# Designing a minibinder for an archaeal ABM domain protein

A binder for the edge of a β-sheet has to solve two chemical problems at once. Exposed backbone groups need hydrogen-bond partners to replace the water they lose, and the nonpolar side chains beside them need a close-fitting cover. The site considered here, on an ABM domain-containing protein from Archaea, added a glycine- and proline-rich loop that offered few conventional side chains to hold.

The target sequence was: MNSVKDSLWLETVVCSARKGVDARLERMLEARQEMRRRTEGCVRAWVSRSMDGQPMFLLQAIYEDQESWHRSAKRVADELDSRDGGIETLLGGPPLVGIFSLDPSNLDLGKA

The starting design, a helical minibinder of 63 residues, was: MKKAGFSRGQIAFAAAIVKAYLENHSEEEAFKLFKDFLKHSPGLTDDYARQLFDEALEYLAKQ

Backbone model:
């Protein structure tokens, strides 16, 4: 039995593009997740699009702890949102953000 | 201004959460838990959270 470690932080964001801007939104979302991946304490970050072709996107990111989550959010705000105005103007309504705990064993991190 | 334009995918996501909370909670308690779960959502005001919750209930009723 492995020693229990503190849970990782899984951030899940569900958002959808306004009509006609889904490709631009997707590129901006990919840029944000790349910035998160480069930030200390972010384990993984990615963007998924709905399989039904709708302009709905799922952003997920995994952080070592709450401070890592906040650090990534601040870096995105400082380095990307400040320059391009942020993604909110491309959305039909507020993005929905949920935070989940994640057992590291579910990711098989460093053990495979 | 008065209503947010939540996508069908956002409503479906919200509905999954609402359904889970309704299994063991009253509708009023489920709303409080739902709002707290989504508390980190930028621009999701109390009025927008209520709108989304109601739209999620409507979605569930059609299942």
């Amino acid at each position: 039995m492995n020693s229990v470690k503190d849970s990782l932080w899984l951030e899940t964001v569900v958002c959808s593009a306004r009509k006609g801007v889904d490709a631009r939104l997707e590129r901006m979302l990919e840029a944000r997740q790349e910035m998160r991946r480069r930030t200390e304490g972010c384990v993984r970050a990615w963007v998924s699009r709905s399989m039904d072709g709708q302009p709905m996107f799922l952003l997920q990111a995994i952080y070592e702890d709450q401070e890592s989550w906040h650090r990534s959010a601040k870096r995105v705000a400082d380095e990307l949102d400040s320059r391009d105005g942020g993604i909110e103007t491309l959305l039909g309504g507020p993005p929905l953000v949920g935070i989940f705990s994640l057992d590291p064993s579910n990711l098989d991190l460093g053990k495979a | 201004m008065k209503k947010a334009g939540f996508s069908r995918g956002q409503i479906a996501f919200a509905a999954a959460i609402v359904k889970a909370y309704l299994e063991n909670h009253s509708e009023e308690e489920a709303f409080k838990l739902f709002k707290d779960f989504l508390k980190h959502s930028p621009g999701l005001t109390d009025d927008y959270a209520r709108q989304l919750f109601d739209e999620a209930l409507e979605y569930l009723a059609k299942q």

All structures here were computer models, and every effect on binding was a prediction made by scoring them, with nothing measured.

In the starting model, the binder's F13, S41, L44 and L52 gathered around L96, on a target strand. Binder Q10 hydrogen-bonded to the backbone of target V14 and P94, and binder S41 to that of V97. On one side, the binder's N-terminal loop met the target loop running from G92 to P95. On the other, binder F37 covered target G98 and F100. Each mutant below was made from the best design up to that point, the baseline, and compared with it.

1. H40N ranked about the same as the starting design. In the loop after the binder's second helix, histidine had packed against target W69 and V97. The smaller asparagine kept the contact with W69 but not with V97. The imidazole ring thus seemed dispensable, although replacing it brought no clear advantage in this sequence, and the baseline kept H40.

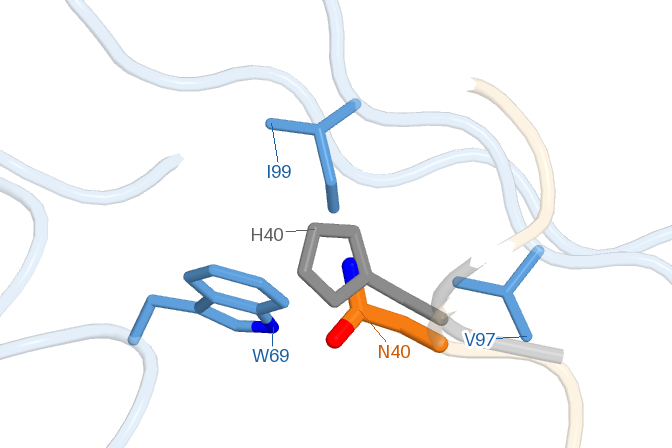
The H40N site is shown with target W69, V97 and I99, with the old side chain in gray, the new one in orange and target residues in blue. Dashes in these pictures mark polar contacts in a single prediction; the text goes by what most predictions agree on, which may be fewer bonds.

2. F13E/L44P/L52H ranked far worse and gave no reliable model of the complex. All three original side chains had touched target L96, with F13 also reaching T12 and V14 from the first helix, and L44 reaching P94 from a loop. The mutations put a charge and a polar ring into this nonpolar cluster and constrained the loop with proline. Any of these could have been damaging, and their effects could not be separated.

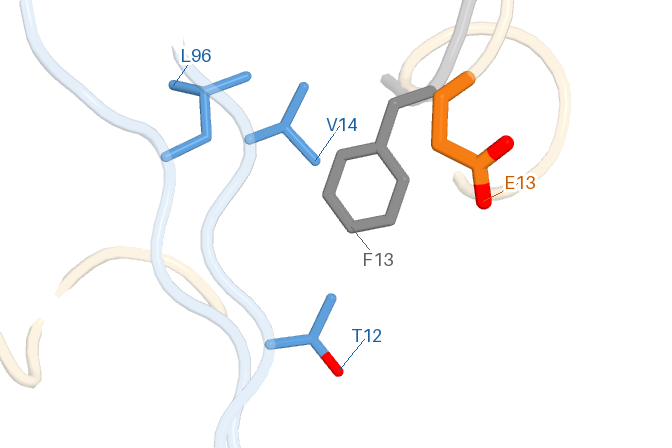
F13E is overlaid on the earlier design's pose, beside target T12, V14 and L96.

3. With P42A, the design ranked worse. The binder's loop proline had rested against target P95, whereas alanine only grazed E88, P94 and P95. Two proline rings can make a compact nonpolar contact, and proline also restricts the shape of its own loop. Giving up either feature might have explained the decline, and the mutation was not kept.

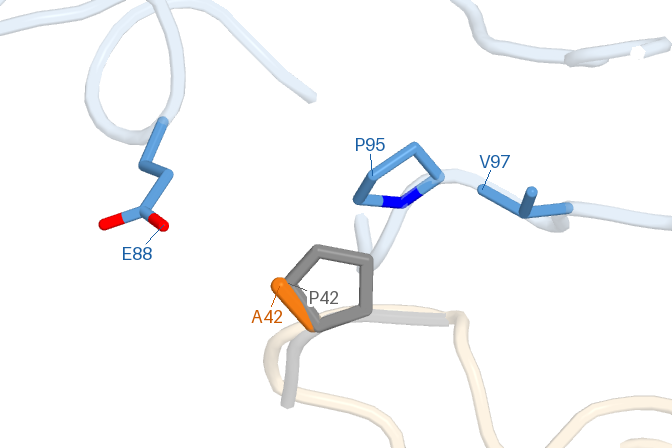
P42A is shown near target E88, P95 and V97.

4. L44F ranked far worse, and its position on the target could not be predicted with confidence. Leucine had fitted against target P94 and L96 from the loop before the binder's third helix. Phenylalanine is also hydrophobic, but its ring is longer, flat and rigid. The result suggested that this space required a particular shape as well as a nonpolar side chain.

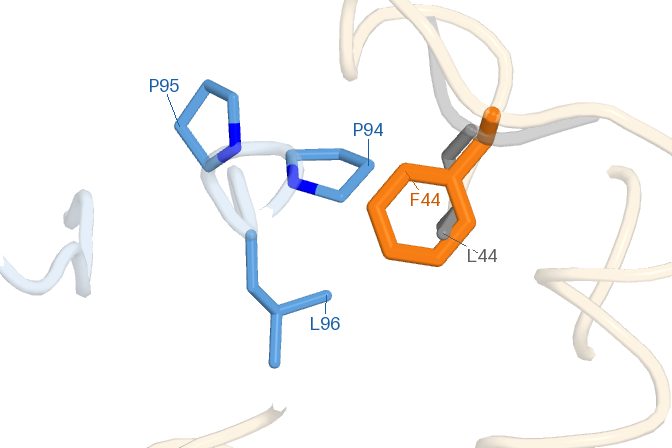
L44F is shown with target P94, P95 and L96.

5. A4M/G5Y/P42A ranked better and became the new baseline. In the binder's N-terminal loop, methionine packed against target P94, which alanine had hardly reached. Tyrosine lay against target G92, replacing the backbone hydrogen bond that glycine had made there. A target glycine leaves its backbone accessible, which can suit a flat aromatic ring. Meanwhile, A42 only brushed target P94 and P95, and binder Y48 lost its contact with P94. Since P42A alone had been unfavorable, the N-terminal pair probably supplied the gain, but this mutant could not divide the credit between them. All three mutations were carried forward.

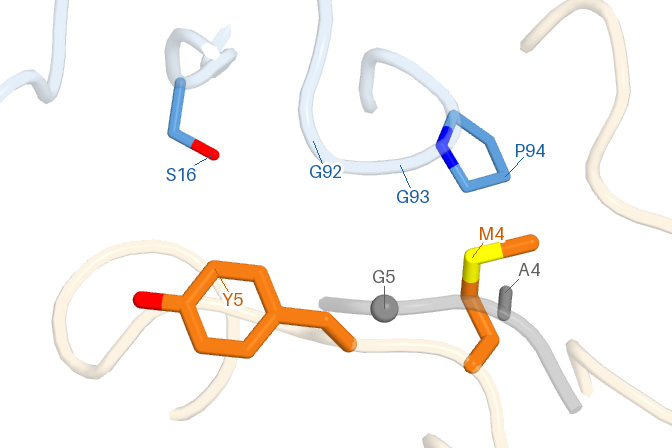
G5Y and A4M are shown with target S16, G92, G93 and P94.

6. H40N, made on the new baseline, ranked better and was kept. This time asparagine packed against both target W69 and V97, just as histidine did. The retained V97 contact distinguished it from the first mutant, perhaps because the neighboring P42A had let the loop settle differently. The contacts did not explain why asparagine surpassed histidine, but the comparison showed that a mutation's predicted value could depend on the surrounding sequence.

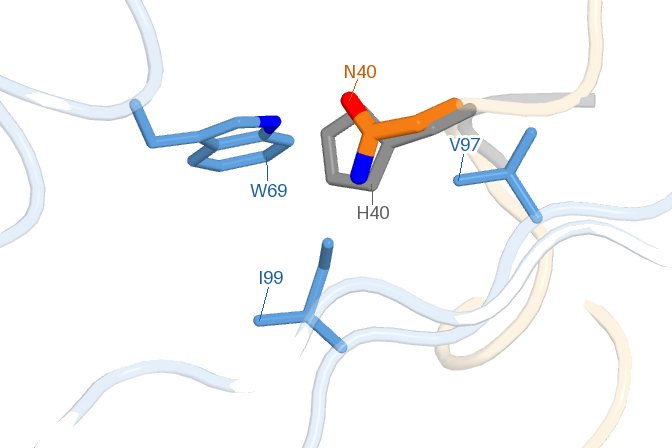
H40N in the updated binder is shown beside target W69, V97 and I99.

7. Y5I/Q10A/G43D ranked far worse, leaving the binding arrangement uncertain. Binder Y5 had covered target G92, and G43 had lain just within reach of P94. From the first helix, Q10 had hydrogen-bonded to the backbone of target V14 and P94 while packing against V14 and L96. Alanine has neither the reach nor the amide for that job, making Q10A a plausible culprit. However, the mutant also removed an aromatic ring and replaced a flexible loop glycine with a charged residue, so the cause remained open.

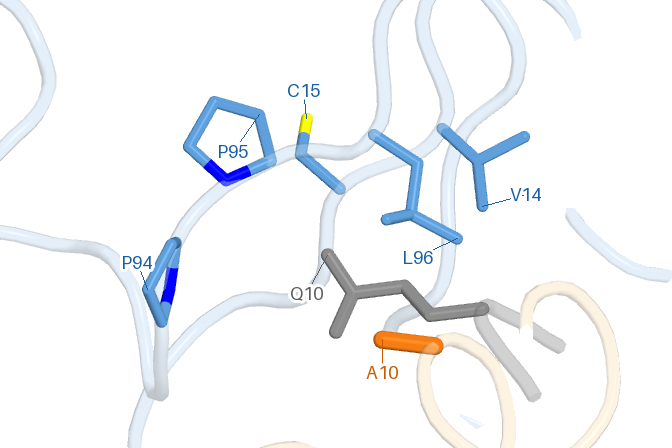
Q10A is shown among target V14, C15, P94, P95 and L96.

8. Y5K/F13I/L38M also ranked far worse, with no dependable pose. In the baseline, binder Y5 lay on target G92, F13 spanned T12, V14, L96 and F100, and L38 only skimmed V97. Isoleucine would be expected to cover less of the sheet than phenylalanine, and its β-branching is less suited to a helix. Lysine, likewise, offers no flat face to a glycine. With L38 changed too, neither aromatic replacement could be singled out.

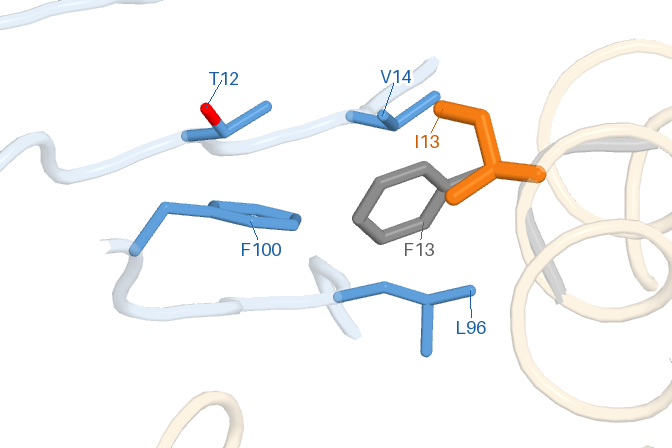
F13I is overlaid on the earlier design's pose, with target T12, V14, L96 and F100.

9. G9A ranked better and joined the baseline. Glycine, in the binder's first helix, had made only glancing contact with target V14 and M56. The added methyl group packed against M56, a suitably nonpolar partner. Alanine also favors a helix more than glycine does, so this small mutation may have both filled a gap and steadied the segment carrying Q10 and F13.

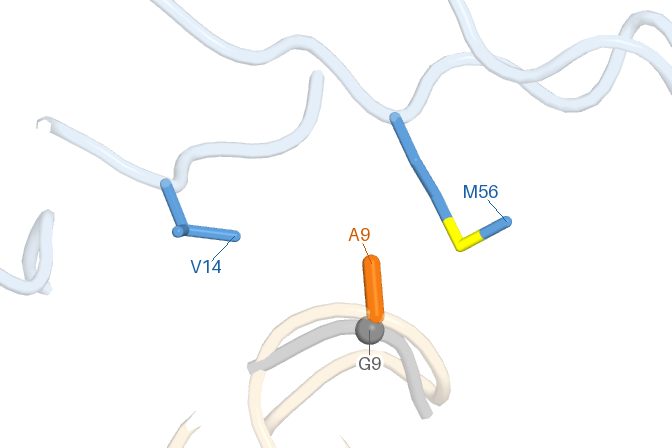
G9A is shown next to target V14 and M56.

10. K32E left the ranking essentially unchanged. Neither lysine nor glutamate made a persistent target contact from this position in the binder's second helix, consistent with a surface that tolerated either charge. Elsewhere, the salt bridge between binder R8 and target D52 disappeared from the model without an evident penalty. The baseline retained K32.

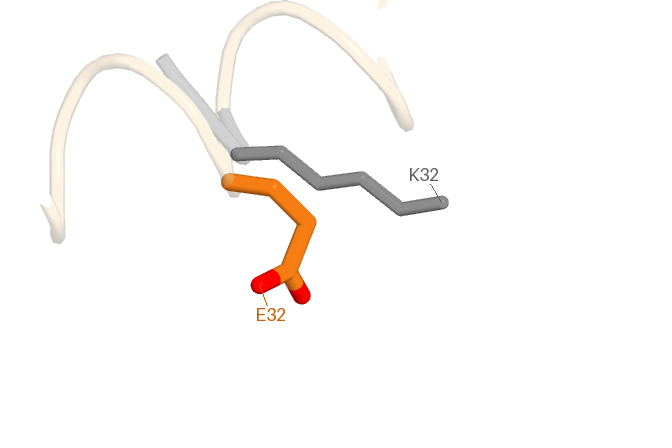
The K32E site is shown, with no target residue close enough to be drawn.

11. Y5G, a return to the starting residue, ranked worse. The tyrosine's packing against target G92 dwindled to a faint contact, and neighboring binder F6 no longer packed against P94. This single mutation supported a contribution from tyrosine itself to the earlier three-mutation gain. Its ring may have both covered the target loop and helped to position the binder's own, and Y5 stayed.

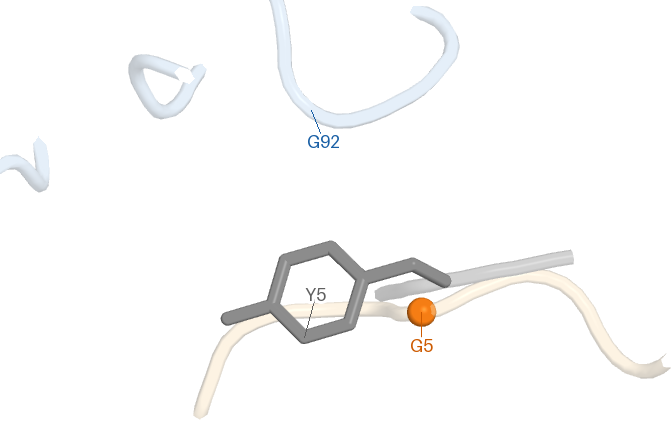
Y5G is shown beside target G92.

12. The H25Y mutant ranked far worse and could not be placed confidently on the target. Histidine sat in the loop between the binder's first two helices and had no lasting contact with the target, so the interface contacts did not explain the result. The larger ring might have disturbed the turn or the packing of the helices, although this was only a conjecture.

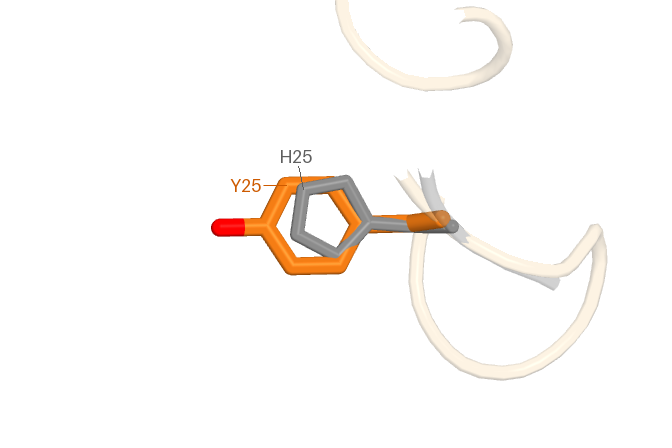
H25Y is overlaid on the earlier design's pose, with no target residue near enough to be drawn.

13. M4Y/R8N/N40Y ranked far worse, and no trustworthy complex emerged. Binder M4 had packed against target P94, R8 had paired with D52 and lain against M56, and N40 had touched W69 and V97. The mutant introduced bulky rings into two loops while shortening and neutralizing the helical arginine. Crowding was one possibility, especially at position 40, where the smaller histidine and asparagine had both been accommodated, but no individual mutation could be blamed.

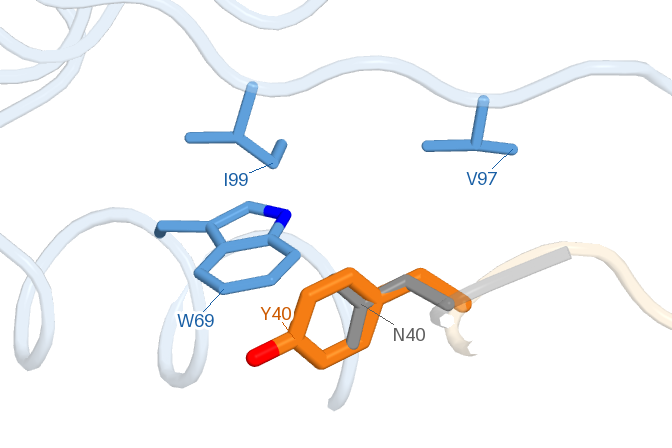
N40Y is shown with target W69, V97 and I99.

14. M4W ranked worse, so methionine was retained. The interface actually gained contacts: tryptophan packed against target G93 as well as P94, binder Y5 formed a backbone hydrogen bond with G92, and binder L44 packed against P94. These additions did not account for the decline. Perhaps flexible methionine followed the target loop with less strain than a rigid indole could. More contact was evidently no guarantee of better predicted binding.

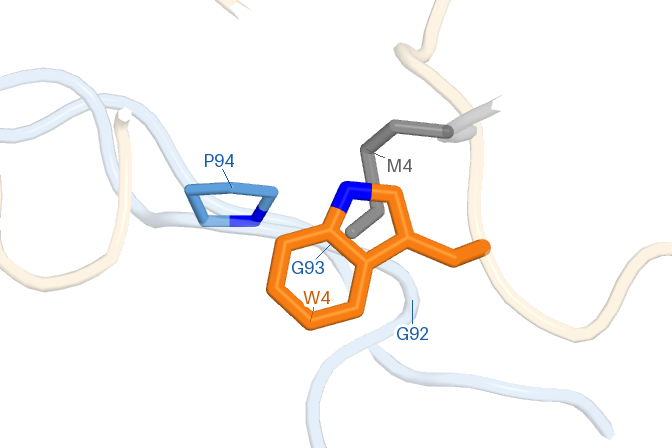
M4W is shown with target G92, G93 and P94, with the old binder overlaid on the new pose.

15. On its own, L38M ranked far worse and yielded no convincing pose. Leucine, in the binder's second helix, had only brushed target L96 and V97, too little contact to explain such a large effect. It may instead have supported the binder's core or the adjacent loop carrying N40 and S41. The result also cautioned against blaming Y5K or F13I for the eighth mutant, which had contained this same mutation.

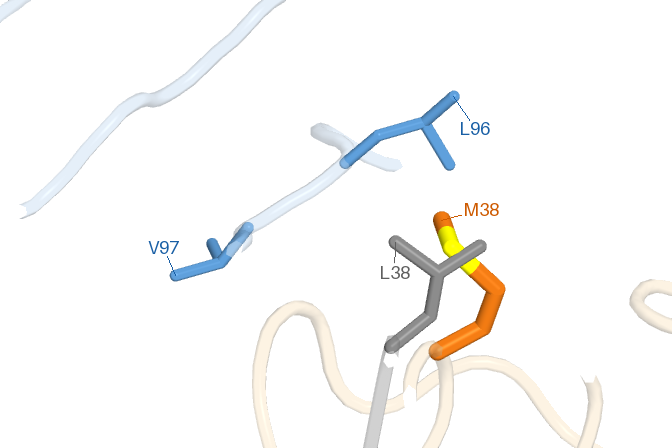
L38M is overlaid on the earlier design's pose, near target L96 and V97.

16. R8K ranked about level with the baseline, which kept arginine. From the binder's first helix, arginine had formed a salt bridge with target D52 and packed against M56. Lysine preserved the positive charge but lost the bridge and scarcely reached M56. Together with K32E, this suggested that the ion pair added little to predicted binding, as is common where charges remain exposed to water.

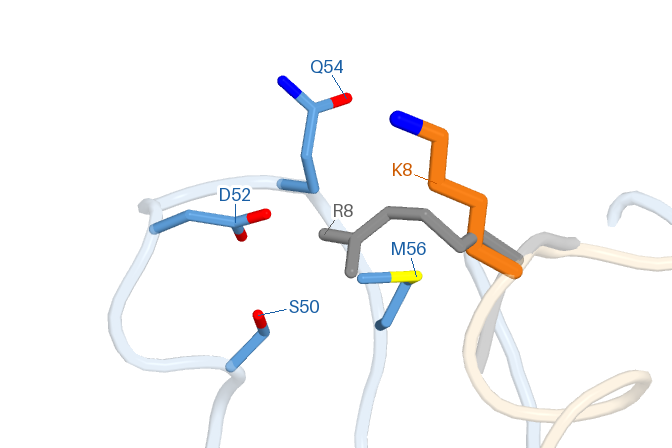
R8K is shown with target S50, D52, Q54 and M56.

17. For Y5N, the ranking was far worse. Asparagine made only marginal contact with target G92, and binder F6 again lost its packing against P94. Binder M4 picked up a contact with G93, which evidently did not compensate. The pattern resembled Y5G and suggested that a small polar amide could not substitute for the broad ring. Why asparagine fared so much more poorly than glycine was unclear from the contacts.

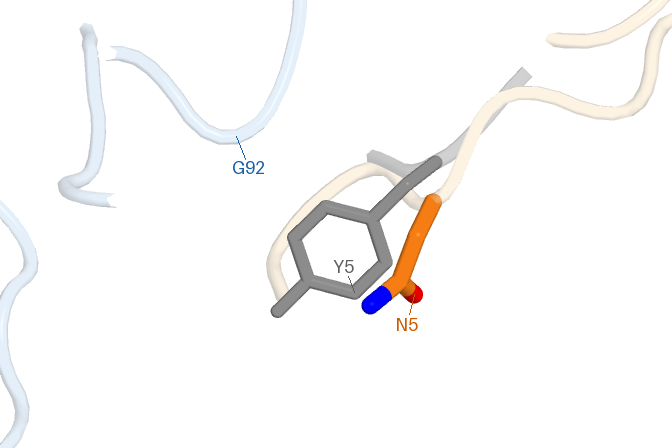
Y5N is shown next to target G92.

18. L38I ranked far worse, with no well-defined placement on the target. The original leucine had only light contact with target L96 and V97, and isoleucine has the same size and similar hydrophobicity, differing in where it branches. Since unbranched methionine had also been unfavorable, leucine's particular shape seemed to matter, possibly for packing within the binder. L38 was retained.

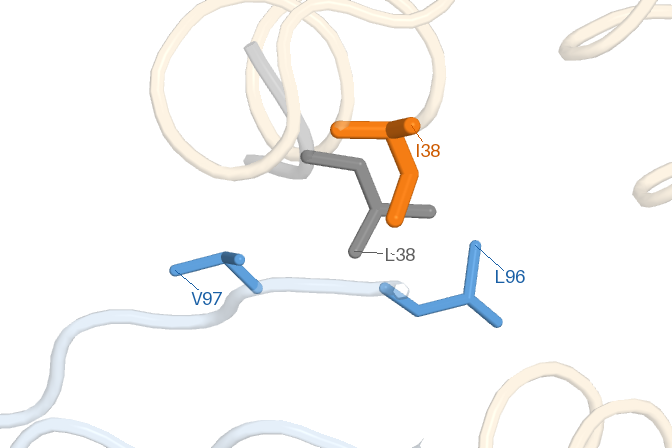
L38I is overlaid on the earlier design's pose, beside target L96 and V97.

The best design overall was the ninth mutant, which carried A4M/G5Y/G9A/H40N/P42A. It ranked far better than the starting design, and its interface was predicted with confidence.

Its sequence was: MKKMYFSRAQIAFAAAIVKAYLENHSEEEAFKLFKDFLKNSAGLTDDYARQLFDEALEYLAKQ

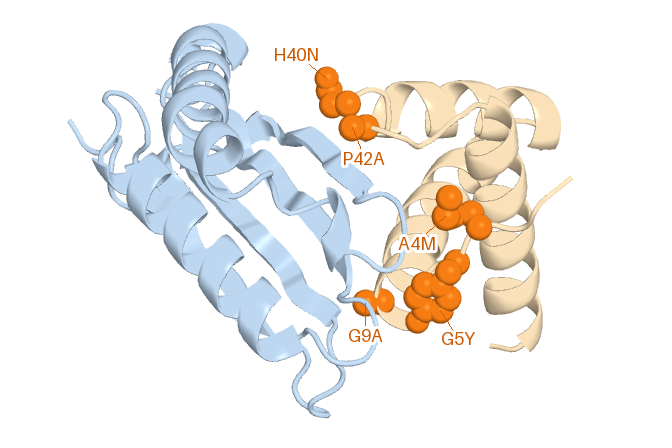
The final complex is shown with the target in pale blue, the binder in pale orange and the side chains that differ from the start as orange spheres.

For this target, the predictions favored a closely fitted nonpolar cover over L96 and its neighboring strand residues, supplied by binder F13, F37, L44 and L52. Within that cover, the amide of binder Q10 and the hydroxyl-bearing S41 provided partners for the target backbone, while S7 hydrogen-bonded to target S16. Of these positions, only 44 was changed alone, and there leucine was strongly preferred to phenylalanine. The case for the others rested on their modelled contacts and, for Q10, F13 and L52, on combined mutations.

Around that center, the predictions favored tyrosine at binder position 5 against target G92, flexible methionine at 4 against P94, alanine at 9 against M56 and, in the improved sequence, compact asparagine at 40 beside W69 and V97. The salt bridge to target D52 appeared optional, and P42A was carried along without evidence of a benefit of its own. The changes to avoid were small residues at position 5, bulkier rings at 4 or 44, and even conservative replacements of L38 or a tyrosine in place of H25, two positions that mattered in the models despite having little or no contact with the target.